User: One arginine, on a loop of the target, meets two helices of the starting binder. What are these proteins?

Model: The target is a phosphoglycerate mutase from Flavobacteriales, possibly just one domain of it, and the binder is a helical minibinder of 73 residues.

User: Here are the sequences.

Target: MKKFLLLFVFAFAFLTSCTSNETTTYYLIRHAEKDRTNGTNRNPNLNKKGQERAKKWADHFKNIHLDAIYSTNYNRTLQTATPTAESKNLEIIKYNPRKMYDSIFQQETKGKTVLVVGHSNTTPAFVNKILGEKKYKDIDDNDNASLYTVTITGDKKNCNIIKVD

Starting binder: MSLEEEMVEVLESAESMHEFDNLLDNAEDSLIFYIEEVLELNGEDPEIEARLDRMYQRIMARLYRLRDERRRQ

The predicted pose of the binder on its target:
Amino acid sequence: MKKFLLLFVFAFAFLTSCTSNETTTYYLIRHAEKDRTNGTNRNPNLNKKGQERAKKWADHFKNIHLDAIYSTNYNRTLQTATPTAESKNLEIIKYNPRKMYDSIFQQETKGKTVLVVGHSNTTPAFVNKILGEKKYKDIDDNDNASLYTVTITGDKKNCNIIKVD
Amino acid sequence: MSLEEEMVEVLESAESMHEFDNLLDNAEDSLIFYIEEVLELNGEDPEIEARLDRMYQRIMARLYRLRDERRRQ
């Protein structure tokens, strides 16, 4: 009887700890510079400049807490995320670029600070889906340095963009 | 409208060669994302993989022809 009462008390306490004033933070970037020397390669690696930029991203996040890192399942996006993932001792969670910001992702990231690595078209589309409006267009092909920061507290959503060079 | 025709329409709307090349990269990425989703949903089926590869090659050949025609103008 006491063991069942304790389980009931734990479940009840669990229900009373729900709060909606937490902040969710998304850092969203396009993959770094890809190897363009083989046009038929559907999954190119980063080139040398891209490898250096992936390290620059890790340096940028060095003093920023991350709870998780999400990436599409392509060489260029995974390699962009890898130096940051290694420095944070985090695994990279794969997501489907055709199912961005779904209910499972929202539930898993609520109240967390996460990095999301995508592509010149999908990264701004991901941001737009978070915001619920078509605010940002595709990233220019020569731009591998833009950082989108989206914060959500309750119903309040904000996004800003900086360049990290 | 099919994915292919949508991609062609977007490319034909480009106002410069720079914009065209950007849209071409994005079109290829979108086609690859579609193919990988279909493969994920259907498992490792070599017949489906072969059909998707033929579709990829056909569509990309068409898009590259559009690029080459535009570069000549």
């Amino acid at each position: 009887m006491k063991k069942f009462l304790l389980l009931f008390v734990f479940a009840f306490a669990f229900l009373t700890s729900c709060t909606s004033n937490e902040t969710t933070t998304y850092y969203l970037i396009r993959h770094a510079e890809k190897d363009r020397t083989n046009g038929t390669n559907r999954n190119p690696n980063l080139n040398k400049k891209g490898q250096e930029r992936a390290k620059k991203w890790a340096d940028h996040f060095k003093n920023i807490h991350l709870d998780a890192i999400y990436s599409t399942n392509y060489n260029r996006t995974l390699q962009t995320a890898t130096p940051t993932a290694e420095s944070k001792n985090l695994e990279i969670i794969k997501y489907n670029p055709r199912k961005m910001y779904d209910s499972i992702f929202q539930q898993e990231t609520k109240g967390k600070t996460v990095l999301v690595v995508g592509h010149s078209n999908t990264t701004p589309a991901f941001v737009n889906k978070i915001l619920g409006e078509k605010k940002y267009k595709d990233i220019d092909d020569n731009d591998n340095a833009s950082l989108y920061t989206v914060t959500i507290t309750g119903d309040k959503k904000n996004c800003n963009i900086i360049k990290v060079d | 409208m099919s994915l292919e025709e949508e991609m062609v329409e977007v490319l034909e709307s480009a106002e410069s060669m720079h914009e065209f090349d950007n849209l071409l990269d994005n079109a290829e990425d979108s086609l690859i994302f579609y193919i990988e989703e279909v493969l994920e949903l259907n498992g490792e089926d070599p017949e489906i993989e072969a059909r998707l590869d033929r579709m990829y090659q056909r569509i990309m050949a068409r898009l590259y022809r559009l690029r080459d025609e535009r570069r000549r103008q």

How should I read the results?

Model: The structures are computed rather than measured, so every effect on binding is a prediction. That arginine is the target's R42. Each candidate makes one swap in the binder and is compared with the template, the best design so far.

User: The binder's D25, in its second helix, forms a salt bridge with the target's K34 and sits near the like-charged D141. What does D25→E do?

Model: Predicted affinity increases, and this candidate becomes the template. E25 keeps K34 and also pairs with the target's R30 and R36, though D141 remains close. The extra methylene probably lets the carboxylate reach into this positive cluster. Elsewhere, the binder's E36 gains a salt bridge with R42.

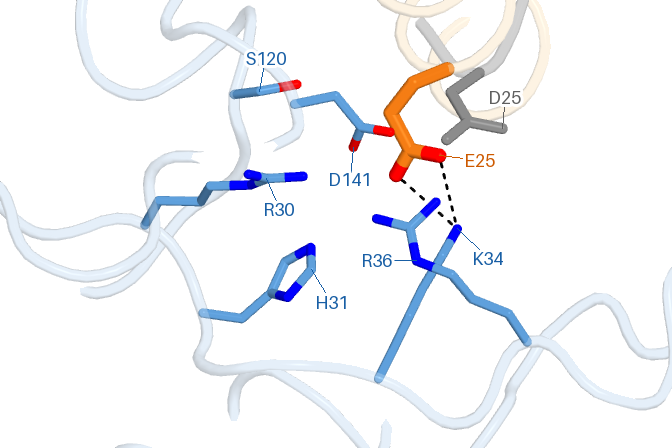
D25→E among the target's R30, K34, R36 and D141, with the old side chain gray, the new one orange and target residues blue. Each close-up shows one of several predicted models, with close polar atoms joined by dashes; some don't hold up in repeat predictions, and the text doesn't count them.

User: In the third helix, Y56 rests against the target's T40 and R42. How about Y56→E?

Model: That is expected to reduce affinity, so the template stays. E56 forms a salt bridge with R42, but it loses T40, and the binder's E36 no longer pairs with R42. The new charge pair apparently cannot replace a broad ring lying against this loop.

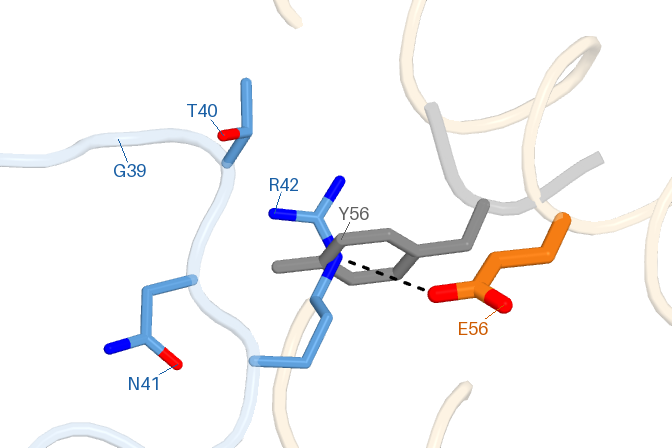
Y56→E beside the target's T40 and R42.

User: Back in the second helix, I35 only grazes the target's R42. What happens with I35→N?

Model: The predicted loss is large. N35 makes no lasting contact with the target, and the binder's E36 loses R42 while Y56 loses T40. Isoleucine may support the binder's own helix packing, a job that suits a small polar amide poorly.

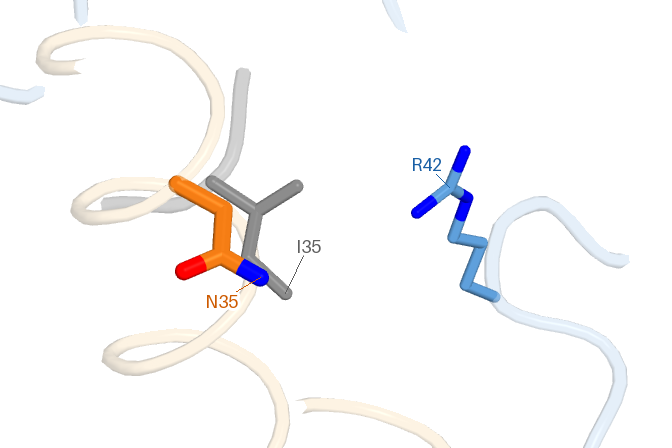
I35→N near the target's R42.

User: F33, on the same helix, nestles among the target's Y74, P97, R98, H119 and T122. And F33→S?

Model: It is predicted to be severely damaging. The binder has no reliable modelled placement, so there are no new contacts to describe. Serine is presumably too small and polar to fill the pocket that the ring occupies.

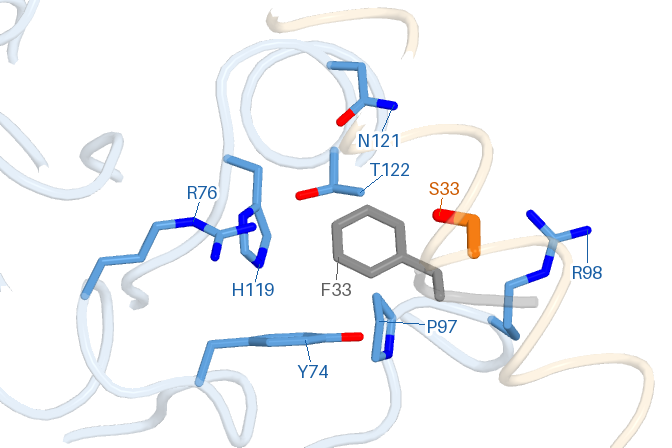
F33→S with the target's Y74, P97, R98, H119 and T122.

User: Further back, N22 hydrogen-bonds to the target's D140 and the backbone of D141. What comes of N22→Q?

Model: Predicted affinity decreases sharply. Q22 merely brushes the target from D138 to D141, the binder shifts, and its Y56 and Q57 lose touch with T40. The amide is the same, so the longer side chain probably puts it out of register with its partners.

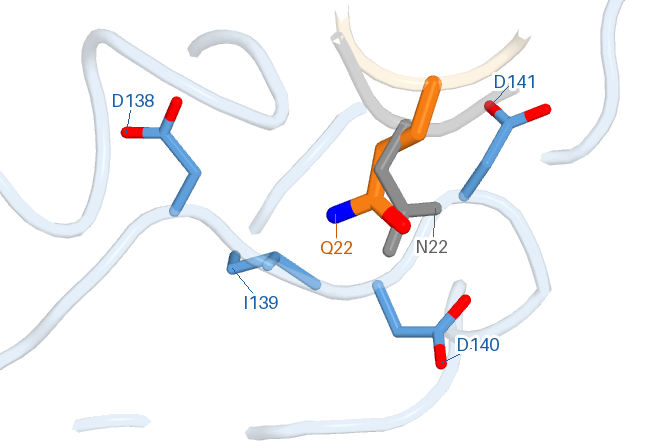
N22→Q along the target's loop from D138 to D141.

User: S30, in the second helix, hydrogen-bonds to the target's N121. What about S30→V?

Model: This brings a predicted loss. V30 hardly meets N121, and the binder's Y34 loses contact with the target's R98. Valine has no hydroxyl to offer the asparagine, which is the likely cost.

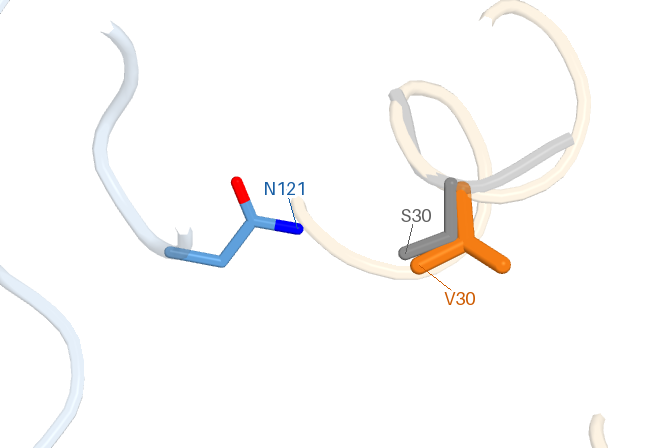
S30→V next to the target's N121.

User: Nearby, I32 leans on the target's R42 and Y74. How does I32→A fare?

Model: It is predicted to be advantageous, and the template now carries both E25 and A32. The alanine still touches R42, and its backbone hydrogen-bonds to Y74. The binder's E28 gains a salt bridge with the target's K34 and D29 meets H119, although N26 loses S120 and Y34 loses R98. Less bulk may let the helix settle more snugly.

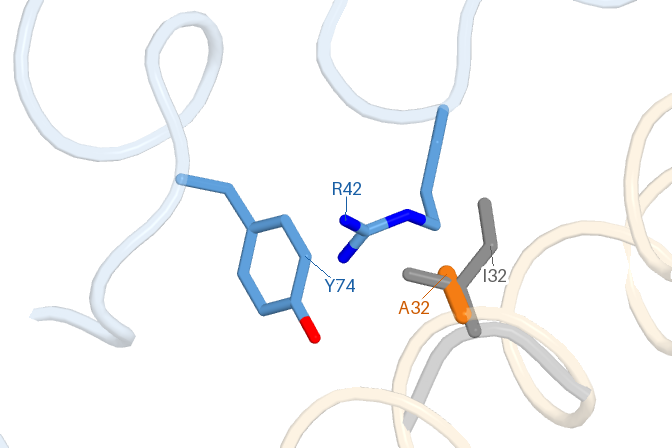
I32→A with the target's R42 and Y74.

User: D29, in that same helix, pairs with the target's R76 and touches H119. What follows from D29→N?

Model: The swap is expected to reduce affinity greatly. N29 hydrogen-bonds to the target's R76, S120 and N121, but the salt bridge is gone. Since the shape hardly changes, the missing negative charge is the likeliest cause.

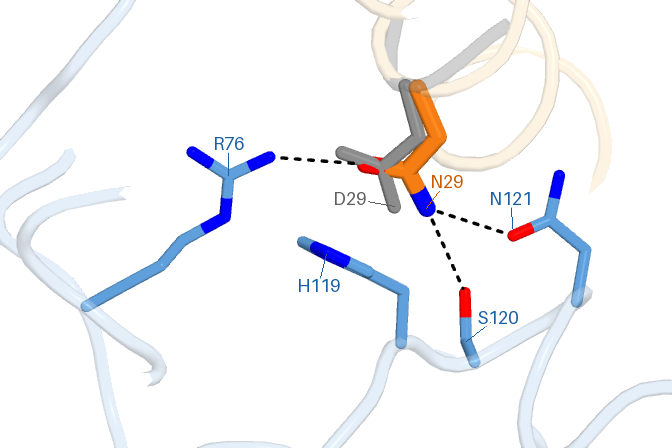
D29→N among the target's R76, H119, S120 and N121.

User: On the third helix, Q57 lies against the target's T40. What does Q57→L give?

Model: It gives a large predicted loss. L57 still touches T40, and the binder's N26 regains S120, but its M60 loses T40 and D29 loses H119. These small rearrangements do not clearly explain so large an effect.

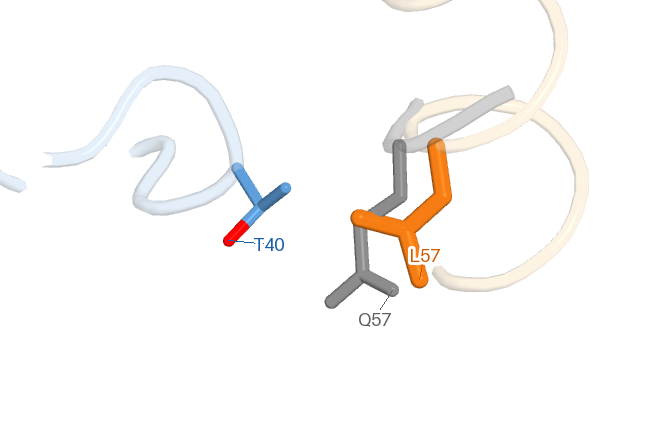
Q57→L beside the target's T40.

User: The neighboring Y56 still covers the target's T40 and R42. What about Y56→F?

Model: That is predicted to be tolerated, with no clear gain, so the template keeps tyrosine. F56 retains both contacts, though the binder's M60 slips off T40. Taken with the glutamate candidate, this suggests that the ring matters more than its hydroxyl.

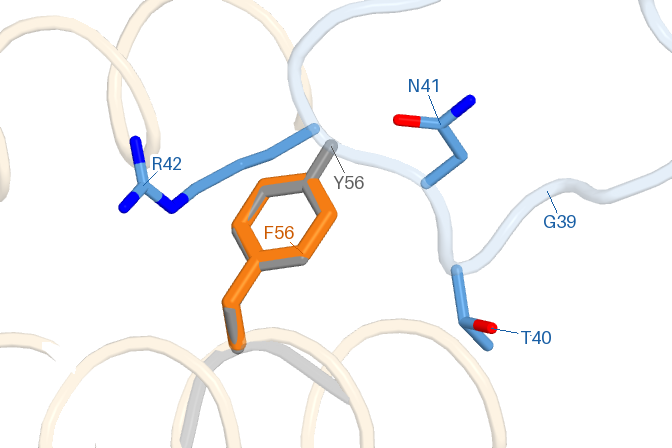
Y56→F against the target's T40 and R42.

User: M60, a turn further along, also touches the target's T40. And M60→S?

Model: Predicted affinity decreases. S60 stays against T40 and adds a hydrogen bond to the backbone of the target's G39, while the binder's E28 loses its salt bridge with K34. The new bond may be too little to make up for methionine's larger nonpolar surface.

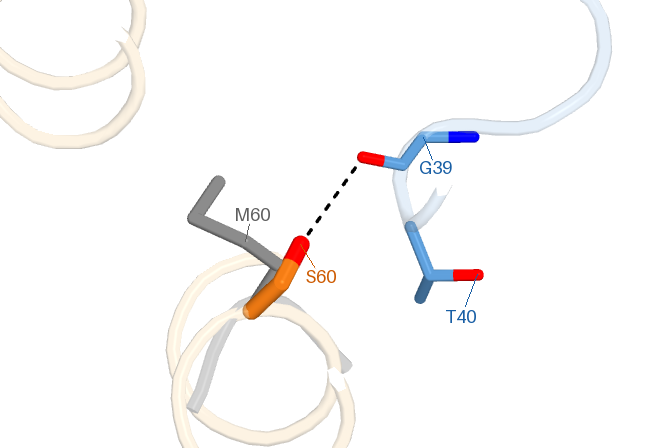
M60→S near the target's G39 and T40.

User: Returning to D29, with its salt bridge to the target's R76 and its contact with H119, what does D29→Q do?

Model: A steep loss is predicted. Q29 touches H119 and hydrogen-bonds to the target's S120 and N121, but leaves R76. The binder's H18 and S30 also lose their hydrogen bonds to D140 and N121. Both amides fall well short of aspartate, which again points to charge.

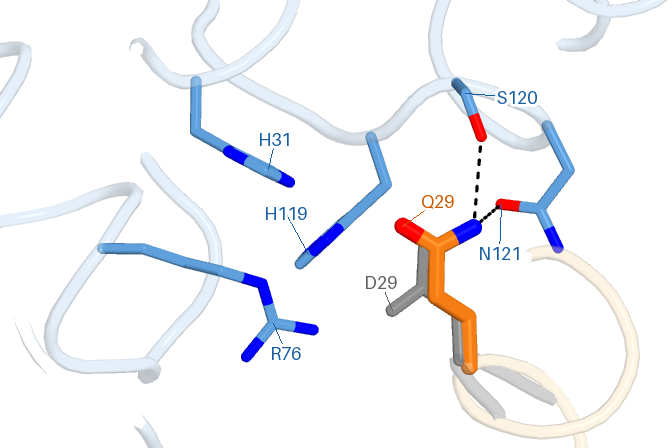
D29→Q with the target's R76, H119, S120 and N121.

User: E36, in the second helix, has a salt bridge with the target's R42. How does E36→R turn out?

Model: It is predicted to be highly damaging. R36 on the binder touches the target's Y74 and hydrogen-bonds to the backbone of N73, with no link to R42. Reversing the charge removes an attraction and probably adds repulsion near that arginine.

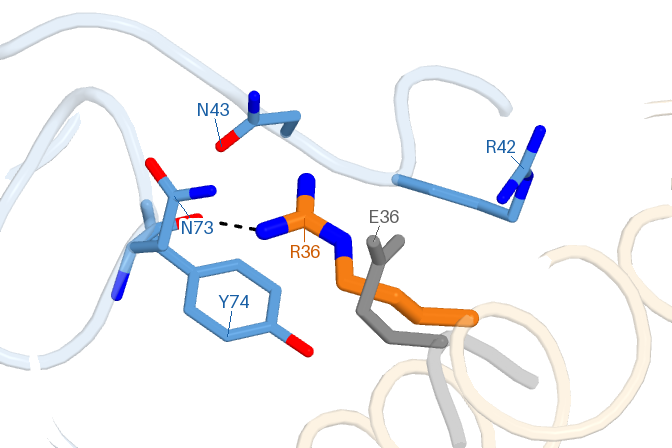
E36→R among the target's R42, N73 and Y74.

User: Take Q57 again, resting on the target's T40. What happens with Q57→V?

Model: Predicted affinity is essentially unchanged, and glutamine stays in the template. V57 keeps the T40 contact, while the binder's M60 loses it. An amide therefore seems dispensable here, and nonpolar character alone cannot account for the leucine result.

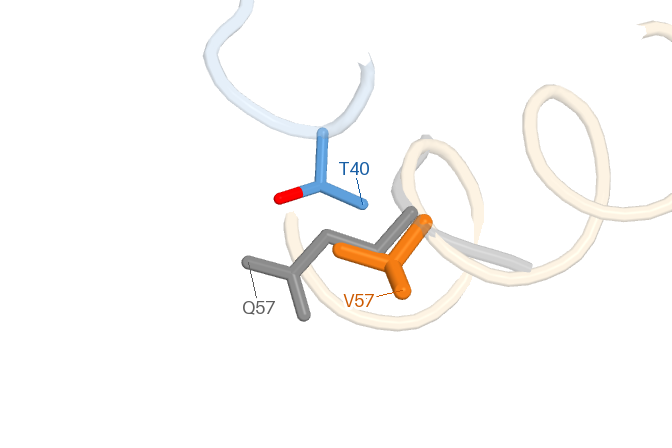
Q57→V beside the target's T40.

User: E37, in the second helix, lies along the target's R98 and forms a salt bridge with it. What about E37→D?

Model: The swap is predicted to be tolerated but offers no clear advantage, so it is not carried forward. D37 keeps the salt bridge and hydrogen-bonds to the target's N96. Either length of acid seems able to reach the flexible arginine.

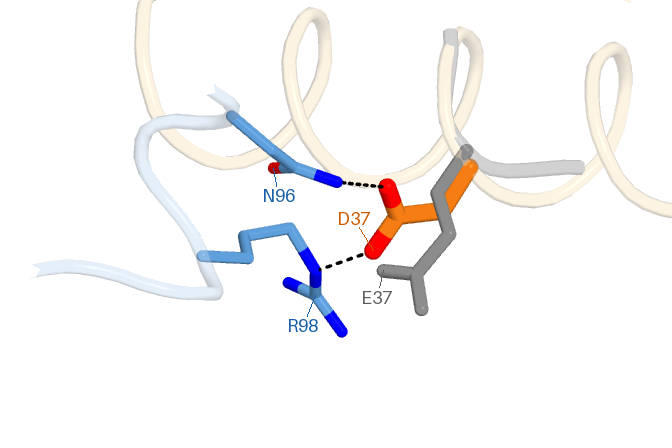
E37→D with the target's N96 and R98.

User: N26, also in the second helix, touches the target's N121 and hydrogen-bonds to D138. What does N26→H bring?

Model: Predicted affinity falls steeply. H26 keeps both partners and even adds a hydrogen bond to the target's S120, so the contacts do not explain the result. The bulkier ring may fit awkwardly, but that is only a guess.

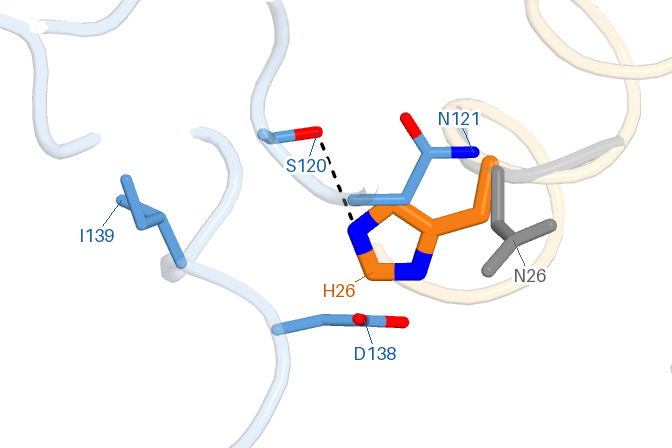
N26→H among the target's S120, N121 and D138.

User: With Q57 against the target's T40 in the template, how does Q57→N compare?

Model: It is expected to reduce affinity, though less than leucine does. N57 still touches T40, and the binder's M60 loses that contact, as it does with valine too. All the variants here reach T40, so that contact cannot explain their differences, and no simple rule of size or polarity fits.

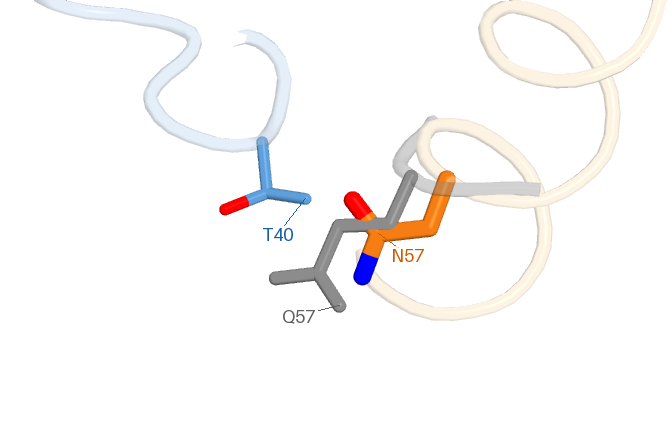
Q57→N next to the target's T40.

User: Y64, further along the third helix, sits against the target's G39. And Y64→F?

Model: Predicted affinity holds about level, and the template is unchanged. F64 keeps the G39 contact, while the binder's M60 loses T40. The hydroxyl appears to contribute little.

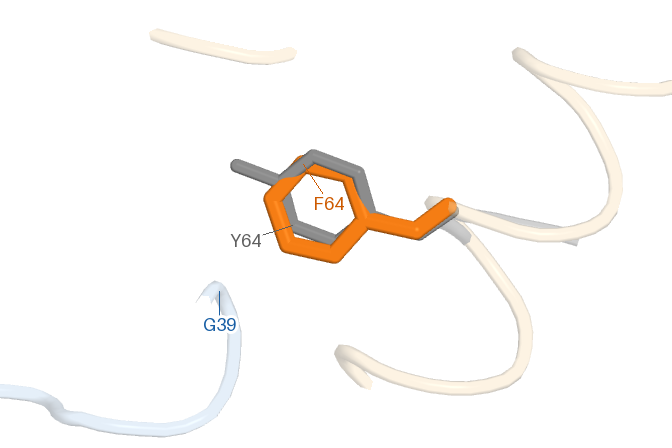
Y64→F beside the target's G39.

User: Which design comes out best overall?

Model: The template carrying D25→E and I32→A does. It shows a large predicted gain over the starting binder, and its interface is modelled with confidence.

Final binder: MSLEEEMVEVLESAESMHEFDNLLENAEDSLAFYIEEVLELNGEDPEIEARLDRMYQRIMARLYRLRDERRRQ

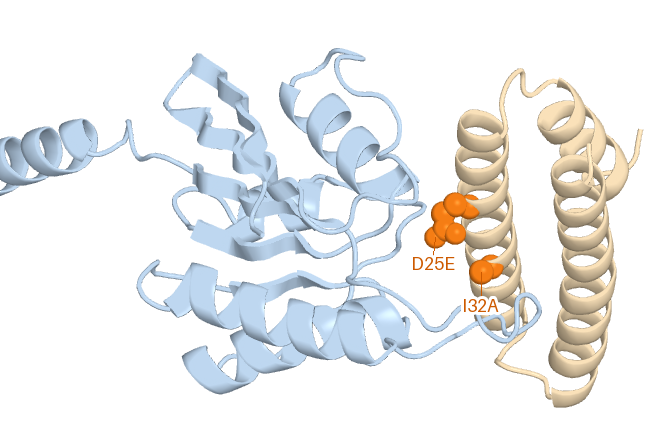
The whole final complex, with the target pale blue, the binder pale orange and the side chains that differ from the start as orange spheres.

User: So what does this target want from a binder?

Model: The predictions favor a second helix that presents an aromatic ring to a pocket and acids to the positive residues around it. The binder's F33 fills the pocket formed by the target's Y74, P97, R98, H119 and T122. Position 25 prefers glutamate for reaching the target's R30, K34 and R36. Position 29 wants aspartate facing R76, position 36 glutamate facing R42, and position 37 takes either acid facing R98.

The binder's short polar residues are best kept, with N22 at the target's D140 and D141, N26 at D138 and S30 at N121. Alanine is favored over isoleucine at 32, whereas isoleucine is worth keeping at 35 despite its light contact. Along the target's loop from G39 to R42, the third helix does well with tyrosine or phenylalanine at 56 and 64, glutamine or valine at 57, and methionine at 60.

The predictions argue against neutralizing the binder's D29, reversing the charge of E36, enlarging N22 or N26, and putting valine at 30 or leucine or asparagine at 57. They also disfavor trading F33, I35, Y56 or M60 for smaller polar side chains, even where that creates a new hydrogen bond or salt bridge.